Reading a nanobody interface with a DUF2853 protein

The target, a bacterial DUF2853 domain-containing protein: MSKFDEKVAAYKANMEKLGIAYDADKLVICTKACGPSIYNKDGETVSGSDQTELDRVKNNYLIKKLGLTESDDLDGIINHAIETMGKSNRNKYRAIFYYICSEKVGKFPA

The starting nanobody: QVQLVESGGGLVQPGGSLRLSCAASGSDFRSTNTGWYRQAPGKQRELVAHIYKNGIPGYADSVKGRFTISRDNAKNTVYLQMNSLKPEDTAVYYCNEWRVSGGSSSYGGGSFYSSWGQGTQVTVSS

Backbone model:
């Protein structure tokens, strides 16, 4: 099993633990969108209280990968993901964060 | 206490049209985003269309060109006009609204609010 496949398996288990229904192929797409950050403990998670990290999600994922603009409610989408994963959850995996944002707006990276 | 009431579902033949309504009460409607979602039997709920508080709409690829979302702030209602319906559109359709209160653009600094309606059935069958 590749290192990538191990990460996808861990993220599936985490979504099941959180009670979040998901499409496996779309989760793979979101995991790929994270790039090599998934192999670094600090890089594979998003702090729900760190504005700099959340700005990177907004700019690098919502705007750059999904093509959203300031006319979308970018902050609302990010806050939706924080709430869905739980404000006190210290293991907000970036791939899962991306997935929740994408599902909310109905857009996944090509 | 926010209440969302969906209406306008029903049985229609392929190629037909339906107009769904989501009437909101008890919410700050002008400050909310609204989405229409659908869930077919055995499938996960998926976004169909959304309209942000600024009136900008968005659509899932599967419905682009066939569905139109709109909002009427005077009636606190969001509409989904569904044209050229296909059997694949058969599902329970739910409206959802969400907003962040607290006036800040900062993440986690305001309160997040989200509400769902109870759903309306759309069946497309010959």

The site covers the target's helical residues from Gln51 to Lys58, Asp75 to Glu83 and Glu103 to Val105, with nearby loops including the acidic Asp72 and Asp73. Both chains are numbered sequentially, without antibody conventions. However plausible they seem, all structures and outcomes here are computed, not measured. Each variant is made from and compared with the template, the best design so far.

Q: The binder's Ile56, in CDR2, rests against target Ser71, and its Val100, in CDR3, against target Asn79. Is predicted binding preserved with lysine in place of Ile56 and threonine in place of Val100?

A: Preserved and improved, so this becomes the template. Lys56 hydrogen-bonds to Ser71 and forms a salt bridge with target Asp72, while Thr100 hydrogen-bonds to Asn79. Polar side chains probably suit these polar partners, though the credit cannot be divided.

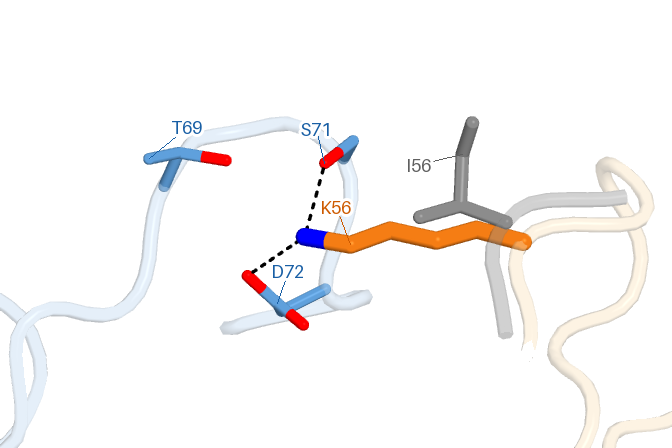
Lysine in place of Ile56 near target Thr69, Ser71 and Asp72, with the old side chain gray, the new one orange and the target blue. The close-ups each come from a single predicted structure, whose polar contacts are dashed; some don't hold up in repeat predictions, and the text doesn't count them.

Q: Trp98, in CDR3, lies against target Gly76, Ile77 and Lys104. With aspartate in place of Trp98, would you predict a stronger or weaker binder?

A: Weaker. Asp98 gains a salt bridge with Lys104 and a hydrogen bond to target His80, but the ring's packing goes, as does binder Asn33's bond to target Asp73. Charge pairing apparently cannot replace that broad surface.

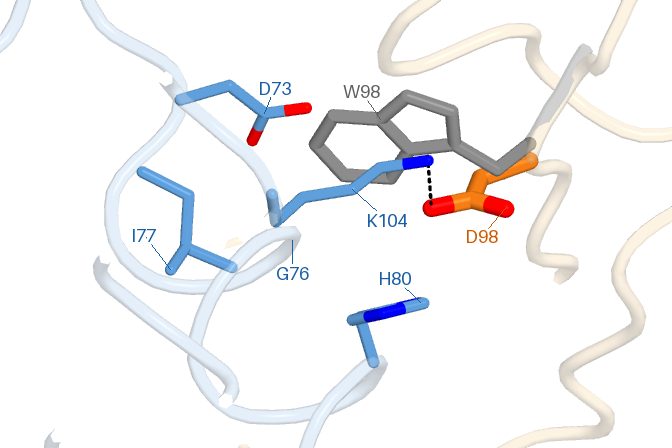
Aspartate in place of Trp98 near target Gly76, Ile77, His80 and Lys104.

Q: Tyr52, in CDR2, contacts target Asp72 and Asp73. Tyr107, in CDR3, packs against target Gln51, Leu54, Asp55, Asp75 and Ile78, hydrogen-bonding to Asp55 and Lys58. What do tryptophan in place of Tyr52 and phenylalanine in place of Tyr107 do to predicted affinity?

A: They lower it sharply, leaving no reliable binding arrangement. Both remove a hydroxyl and one adds bulk, so either could be responsible.

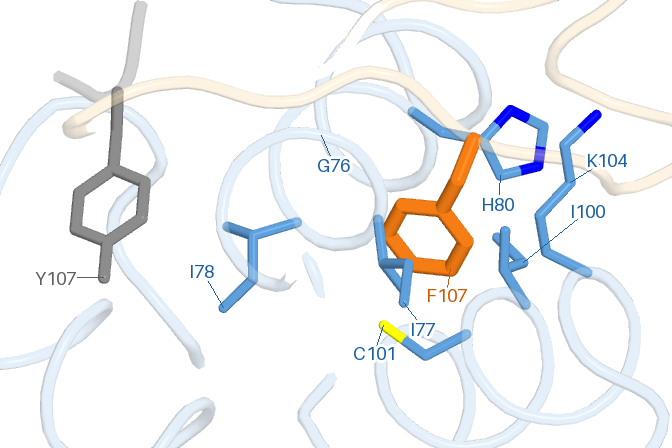
Phenylalanine in place of Tyr107, overlaid on the template's pose near target Ile77, Ile78, His80 and Lys104.

Q: Asn54, in CDR2, hydrogen-bonds to target Ser71's backbone, and Ser105, in CDR3, grazes target Asp75. Would you keep or drop a variant with leucine in place of Asn54 and valine in place of Ser105?

A: Drop it; predicted binding suffers. Leu54 finds no lasting contact and Val105 still only grazes Asp75, although binder Tyr107 gains a bond to that aspartate. The lost Asn54 bond is a plausible cause, but neither substitution is tested alone.

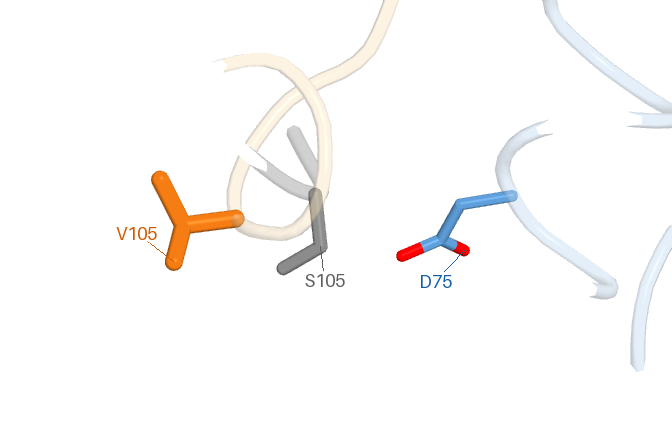
Valine in place of Ser105 near target Asp75.

Q: Ser106, in CDR3, brushes target Gln51, Asp75 and Asn79. For my report, what is the expected effect of glycine in place of Ser106?

A: It is expected to diminish binding greatly, and no dependable complex emerges. Such light contacts do not explain this; glycine may make the loop too flexible.

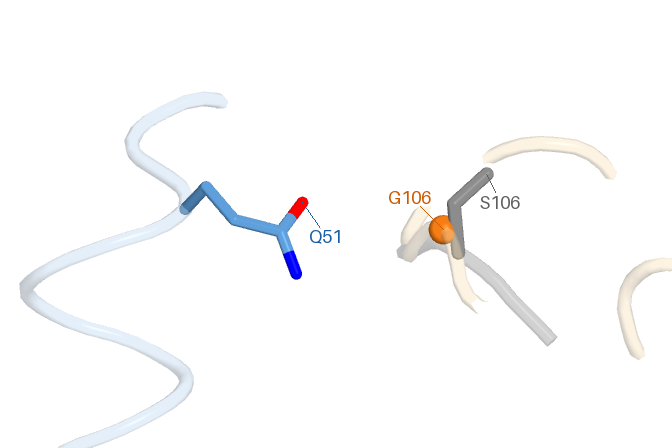
Glycine in place of Ser106 near target Gln51.

Q: Trp98 covers target Gly76, Ile77 and Lys104, while Phe112, also in CDR3, meets target Asn79, His80 and Glu83. Is a variant with tyrosine in place of both Trp98 and Phe112 expected to keep, gain or lose binding?

A: It is likely to lose a great deal, and its placement is uncertain. Both positions remain aromatic, so ring shape or an added hydroxyl may matter at one or both.

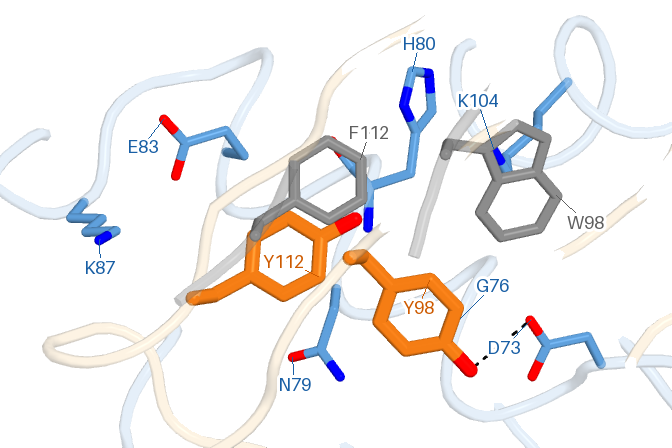
Tyrosines in place of Trp98 and Phe112 near target Gly76, Asn79, His80, Glu83 and Lys104.

Q: Lys56 hydrogen-bonds to target Ser71 and pairs with target Asp72, packing against both. Is predicted binding preserved with arginine in place of Lys56?

A: No, it is reduced. Arg56 keeps the salt bridge but loses the Ser71 bond and the packing, suggesting that lysine's fit matters alongside its charge.

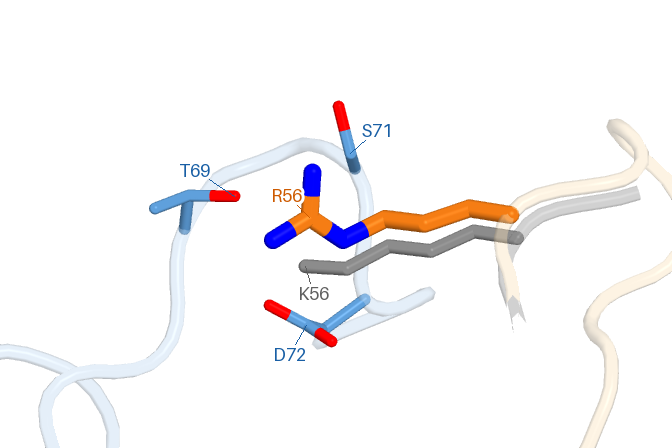
Arginine in place of Lys56 near target Thr69, Ser71 and Asp72.

Q: With valine in place of Lys56, the same partner of target Ser71 and Asp72, would you predict a stronger or weaker binder?

A: Weaker. Val56 makes only glancing contact with Ser71. Short and nonpolar, it can supply neither the hydrogen bond nor the salt bridge, which probably explains the decline.

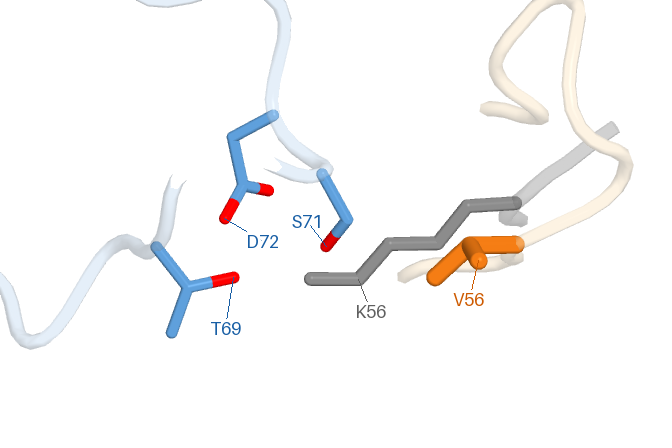
Valine in place of Lys56 near target Thr69, Ser71 and Asp72.

Q: Ser105 grazes target Asp75, and Tyr107 sits against target Leu54, Ile78 and their polar neighbors. What do glutamate in place of Ser105 and asparagine in place of Tyr107 do to predicted affinity?

A: They lower it steeply, with no trustworthy pose. Losing the ring could be responsible, as could putting a negative charge near Asp75.

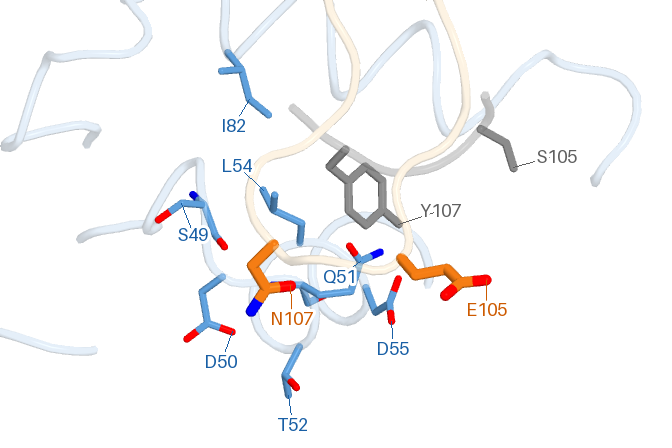
Glutamate in place of Ser105 and asparagine in place of Tyr107, overlaid on the template's pose near target Asp50, Gln51, Leu54 and Asp55.

Q: Would you keep or drop a variant with only tyrosine in place of Trp98, the ring on target Gly76, Ile77 and Lys104?

A: Drop it; predicted binding suffers badly, and no convincing complex forms. This substitution is enough to account for the earlier double-tyrosine result, leaving Tyr112's effect unknown. The patch seems to need tryptophan's larger ring.

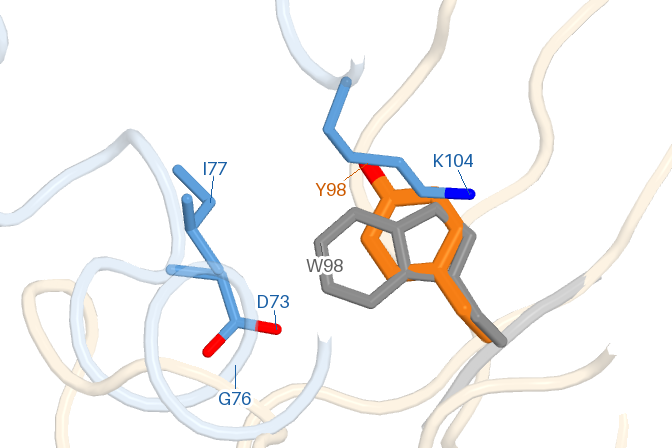
Tyrosine in place of Trp98, overlaid on the template's pose near target Asp73, Gly76, Ile77 and Lys104.

Q: Thr32, in CDR1, has no consistent contact with the target. Briefly, what is the expected effect of serine in place of Thr32?

A: It is expected to enhance binding, and Ser32 joins the template. Serine makes no consistent contact either, so the contacts offer no explanation. Removing a methyl group might help the loop settle.

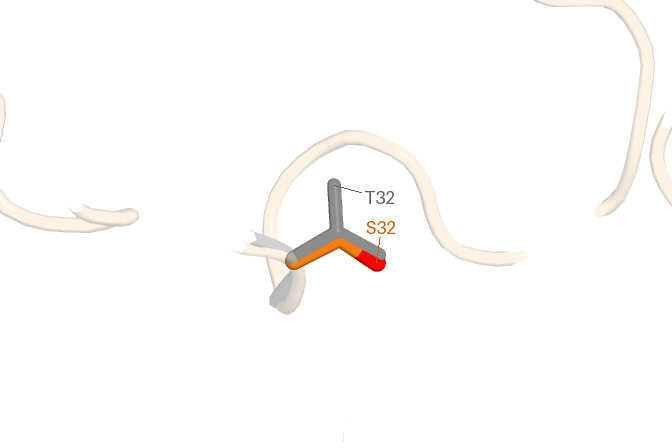
Serine in place of Thr32, with no target residue close enough to draw.

Q: Lys56 engages target Ser71 and Asp72, and Trp98 covers target Gly76, Ile77 and Lys104. I would be grateful to learn whether binding is expected to hold, rise or fall with glutamate in place of Lys56 and valine in place of Trp98.

A: It is likely to fall a long way, with no credible pose. Glutamate could repel Asp72 and valine offers much less surface, but their shares cannot be separated.

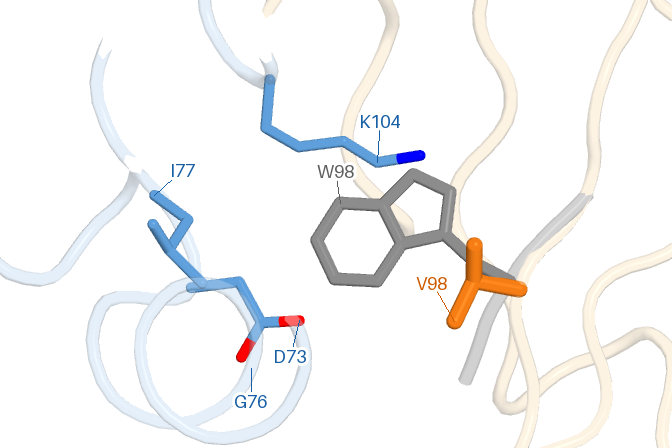
Valine in place of Trp98, overlaid on the template's pose near target Asp73, Gly76, Ile77 and Lys104.

Q: Tyr107 packs against target Leu54 and Ile78, between Asp55 and Asp75. Is predicted binding preserved with aspartate in place of Tyr107?

A: No, it is greatly reduced, and the binder has no reliable placement. The ring's packing is presumably lost, and the new charge may also repel the two target aspartates.

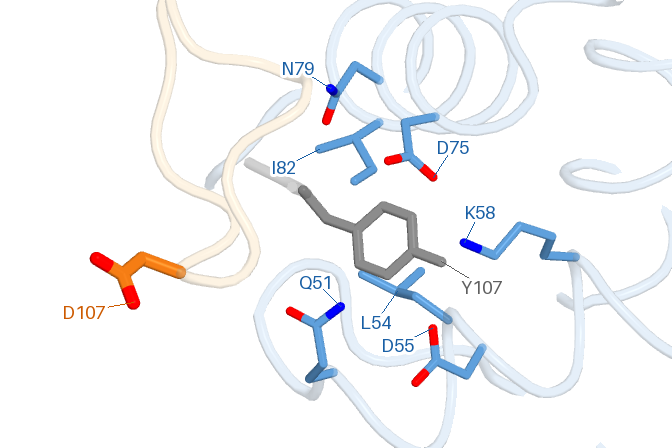
Aspartate in place of Tyr107, overlaid on the template's pose near target Leu54, Asp55, Lys58 and Asp75.

Q: With asparagine alone in place of Tyr107, at that same target patch, would you predict a stronger or weaker binder?

A: Much weaker, again without a dependable pose. Asparagine is neutral, so repulsion cannot be the whole story, and the large side chain itself probably matters. The earlier pairing with Glu105 needs no further explanation.

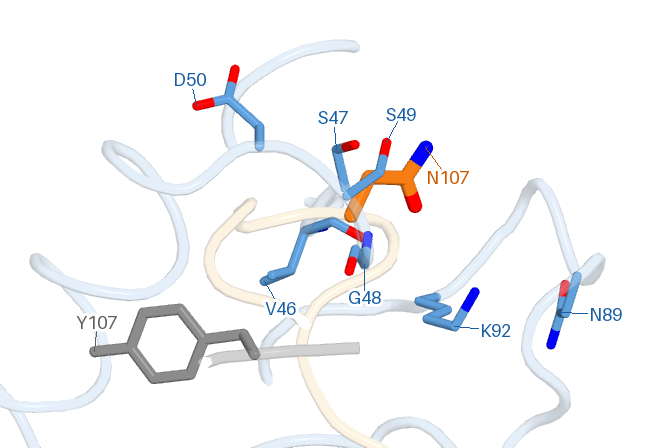
Asparagine in place of Tyr107, overlaid on the template's pose near target Ser47, Gly48, Ser49 and Asp50.

Q: Ser114, in CDR3, makes no lasting contact with the target. What does aspartate in place of Ser114 do to predicted affinity?

A: It raises it, and Asp114 enters the template. It hydrogen-bonds to target His80 and forms a salt bridge with target Lys104. Asp98 reached the same partners, but this variant keeps the tryptophan, which probably makes the difference. Binder Trp98 now also meets His80, Tyr52 adds a bond to target Asp72, and Lys53 pairs with target Asp73. Binder Gln44 and Gly110 lose contacts with target Ala21 and Lys87, respectively.

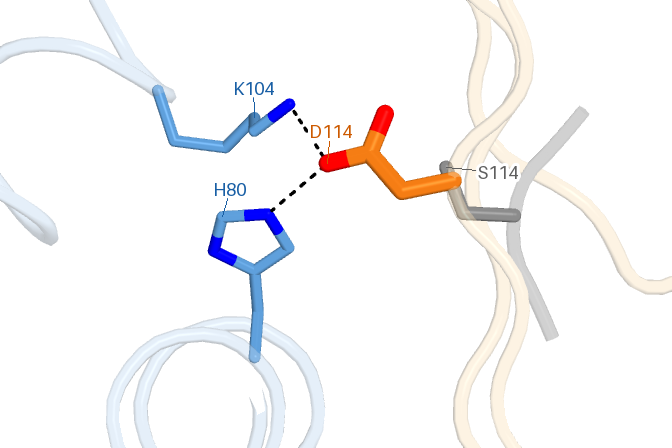
Aspartate in place of Ser114 near target His80 and Lys104.

Q: Asn33, in CDR1, hydrogen-bonds to target Asp73. Would you keep or drop a variant with threonine in place of Asn33?

A: Drop it; predicted binding suffers severely, and the pose is uncertain. Threonine can donate a hydrogen bond, but may lack the reach or geometry of asparagine's amide.

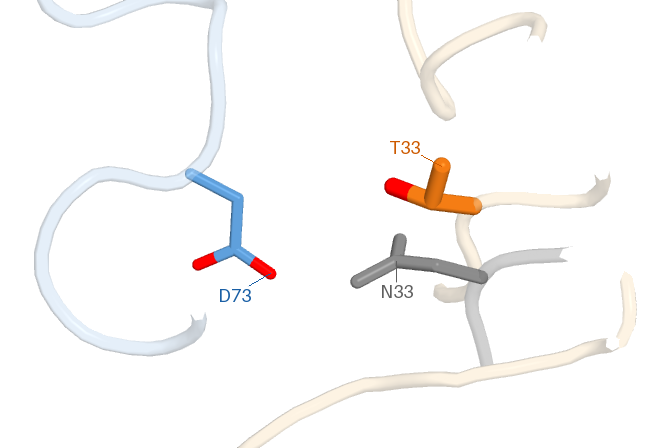
Threonine in place of Asn33 near target Asp73.

Q: Gly108, in CDR3, hydrogen-bonds through its backbone to target Asn79 and Lys87. For my report, what is the expected effect of tyrosine in place of Gly108?

A: It is expected to diminish binding greatly. Tyr108 packs against target Gln51, Leu54, Asp75 and Ile78 and bonds to Asp55, the patch Tyr107 uses in the template. Its backbone bonds disappear, along with the contacts that Tyr52, Lys53 and Trp98 gained alongside Asp114. The added ring probably forces the loop to rearrange.

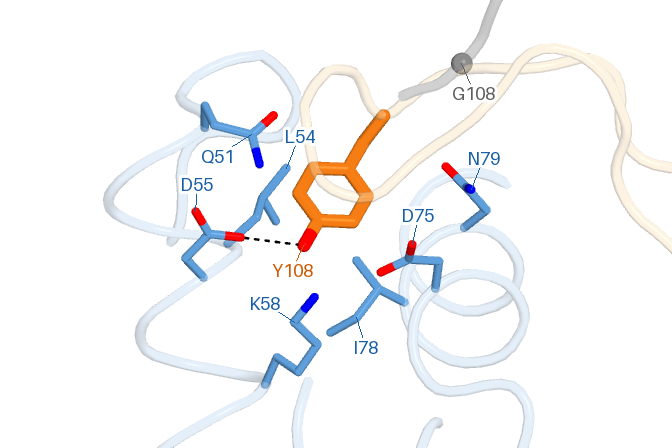
Tyrosine in place of Gly108 near target Gln51, Leu54, Asp55, Asp75 and Ile78, with the template overlaid on the new pose.

Q: Tyr52 packs against target Asp72 and Asp73, bonding to Asp72's side chain and backbone. Is a variant with threonine in place of Tyr52 expected to keep, gain or lose binding?

A: It is likely to lose a great deal. Thr52 still touches Asp72 and bonds to target Ser71's backbone, but both Asp72 bonds and the Asp73 packing vanish. Binder Gln44 regains target Ala21, while Gly108 and Asp114 lose their bonds to target Lys87 and His80. Tyrosine's ring and distant hydroxyl seem to fit this loop together.

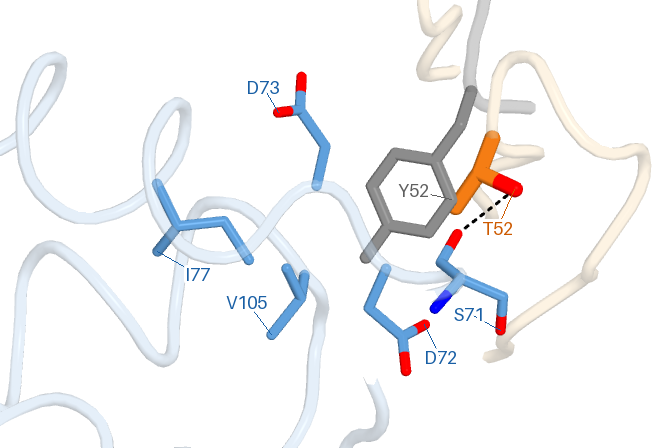
Threonine in place of Tyr52 near target Ser71, Asp72 and Asp73.

Q: Is predicted binding preserved with tyrosine in place of Asn33, the hydrogen-bond partner of target Asp73?

A: No, it is greatly reduced, with no convincing complex. Since both a smaller and a larger side chain fare poorly, asparagine's particular size and amide probably matter.

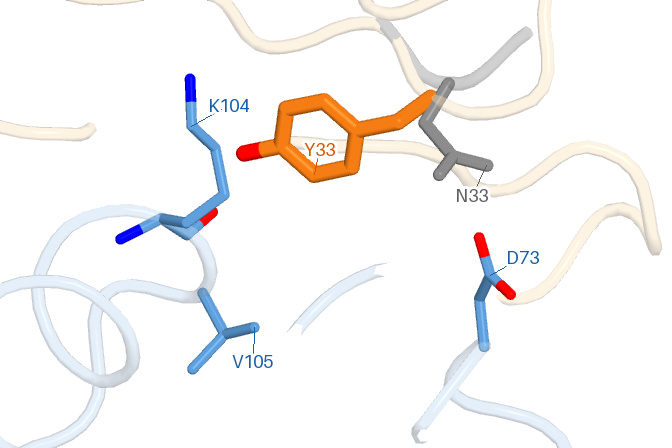
Tyrosine in place of Asn33, overlaid on the template's pose near target Asp73, Lys104 and Val105.

The best design overall carries Ser32, Lys56, Thr100 and Asp114. It is predicted to bind far better than the starting nanobody, and its modelled interface is well defined.

Its sequence: QVQLVESGGGLVQPGGSLRLSCAASGSDFRSSNTGWYRQAPGKQRELVAHIYKNGKPGYADSVKGRFTISRDNAKNTVYLQMNSLKPEDTAVYYCNEWRTSGGSSSYGGGSFYDSWGQGTQVTVSS

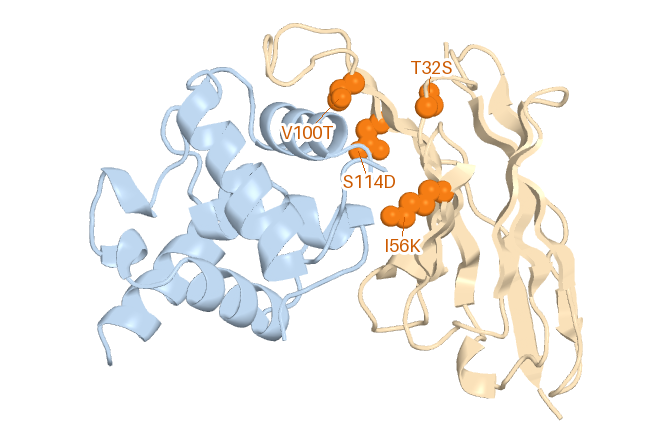
The final complex, with the target pale blue, the binder pale orange and the side chains that differ from the start as orange spheres.

Against the target's acidic loop, from Ser71 to Asp73, the predictions favor closely fitted hydrogen-bond donors and positive charge: the binder's Asn33, Tyr52 and Lys56, supported by Lys53 and Asn54. On the helices they favor large rings, with binder Trp98 over target Gly76, Ile77 and Lys104, and binder Tyr107 against target Leu54 and Ile78. Around these, they favor binder Asp114 facing target His80 and Lys104, and retain Thr100 and Phe112, though neither is tested alone. Serine is preferred at binder position 32, for reasons the contacts do not reveal.

The predictions disfavor shrinking the rings at binder positions 52, 98 and 107, even where a salt bridge results, and disturbing CDR3 with glycine at 106 or bulk at 108. They also caution against assuming that similar residues, such as arginine for Lys56 or tyrosine for Trp98, will do the same job.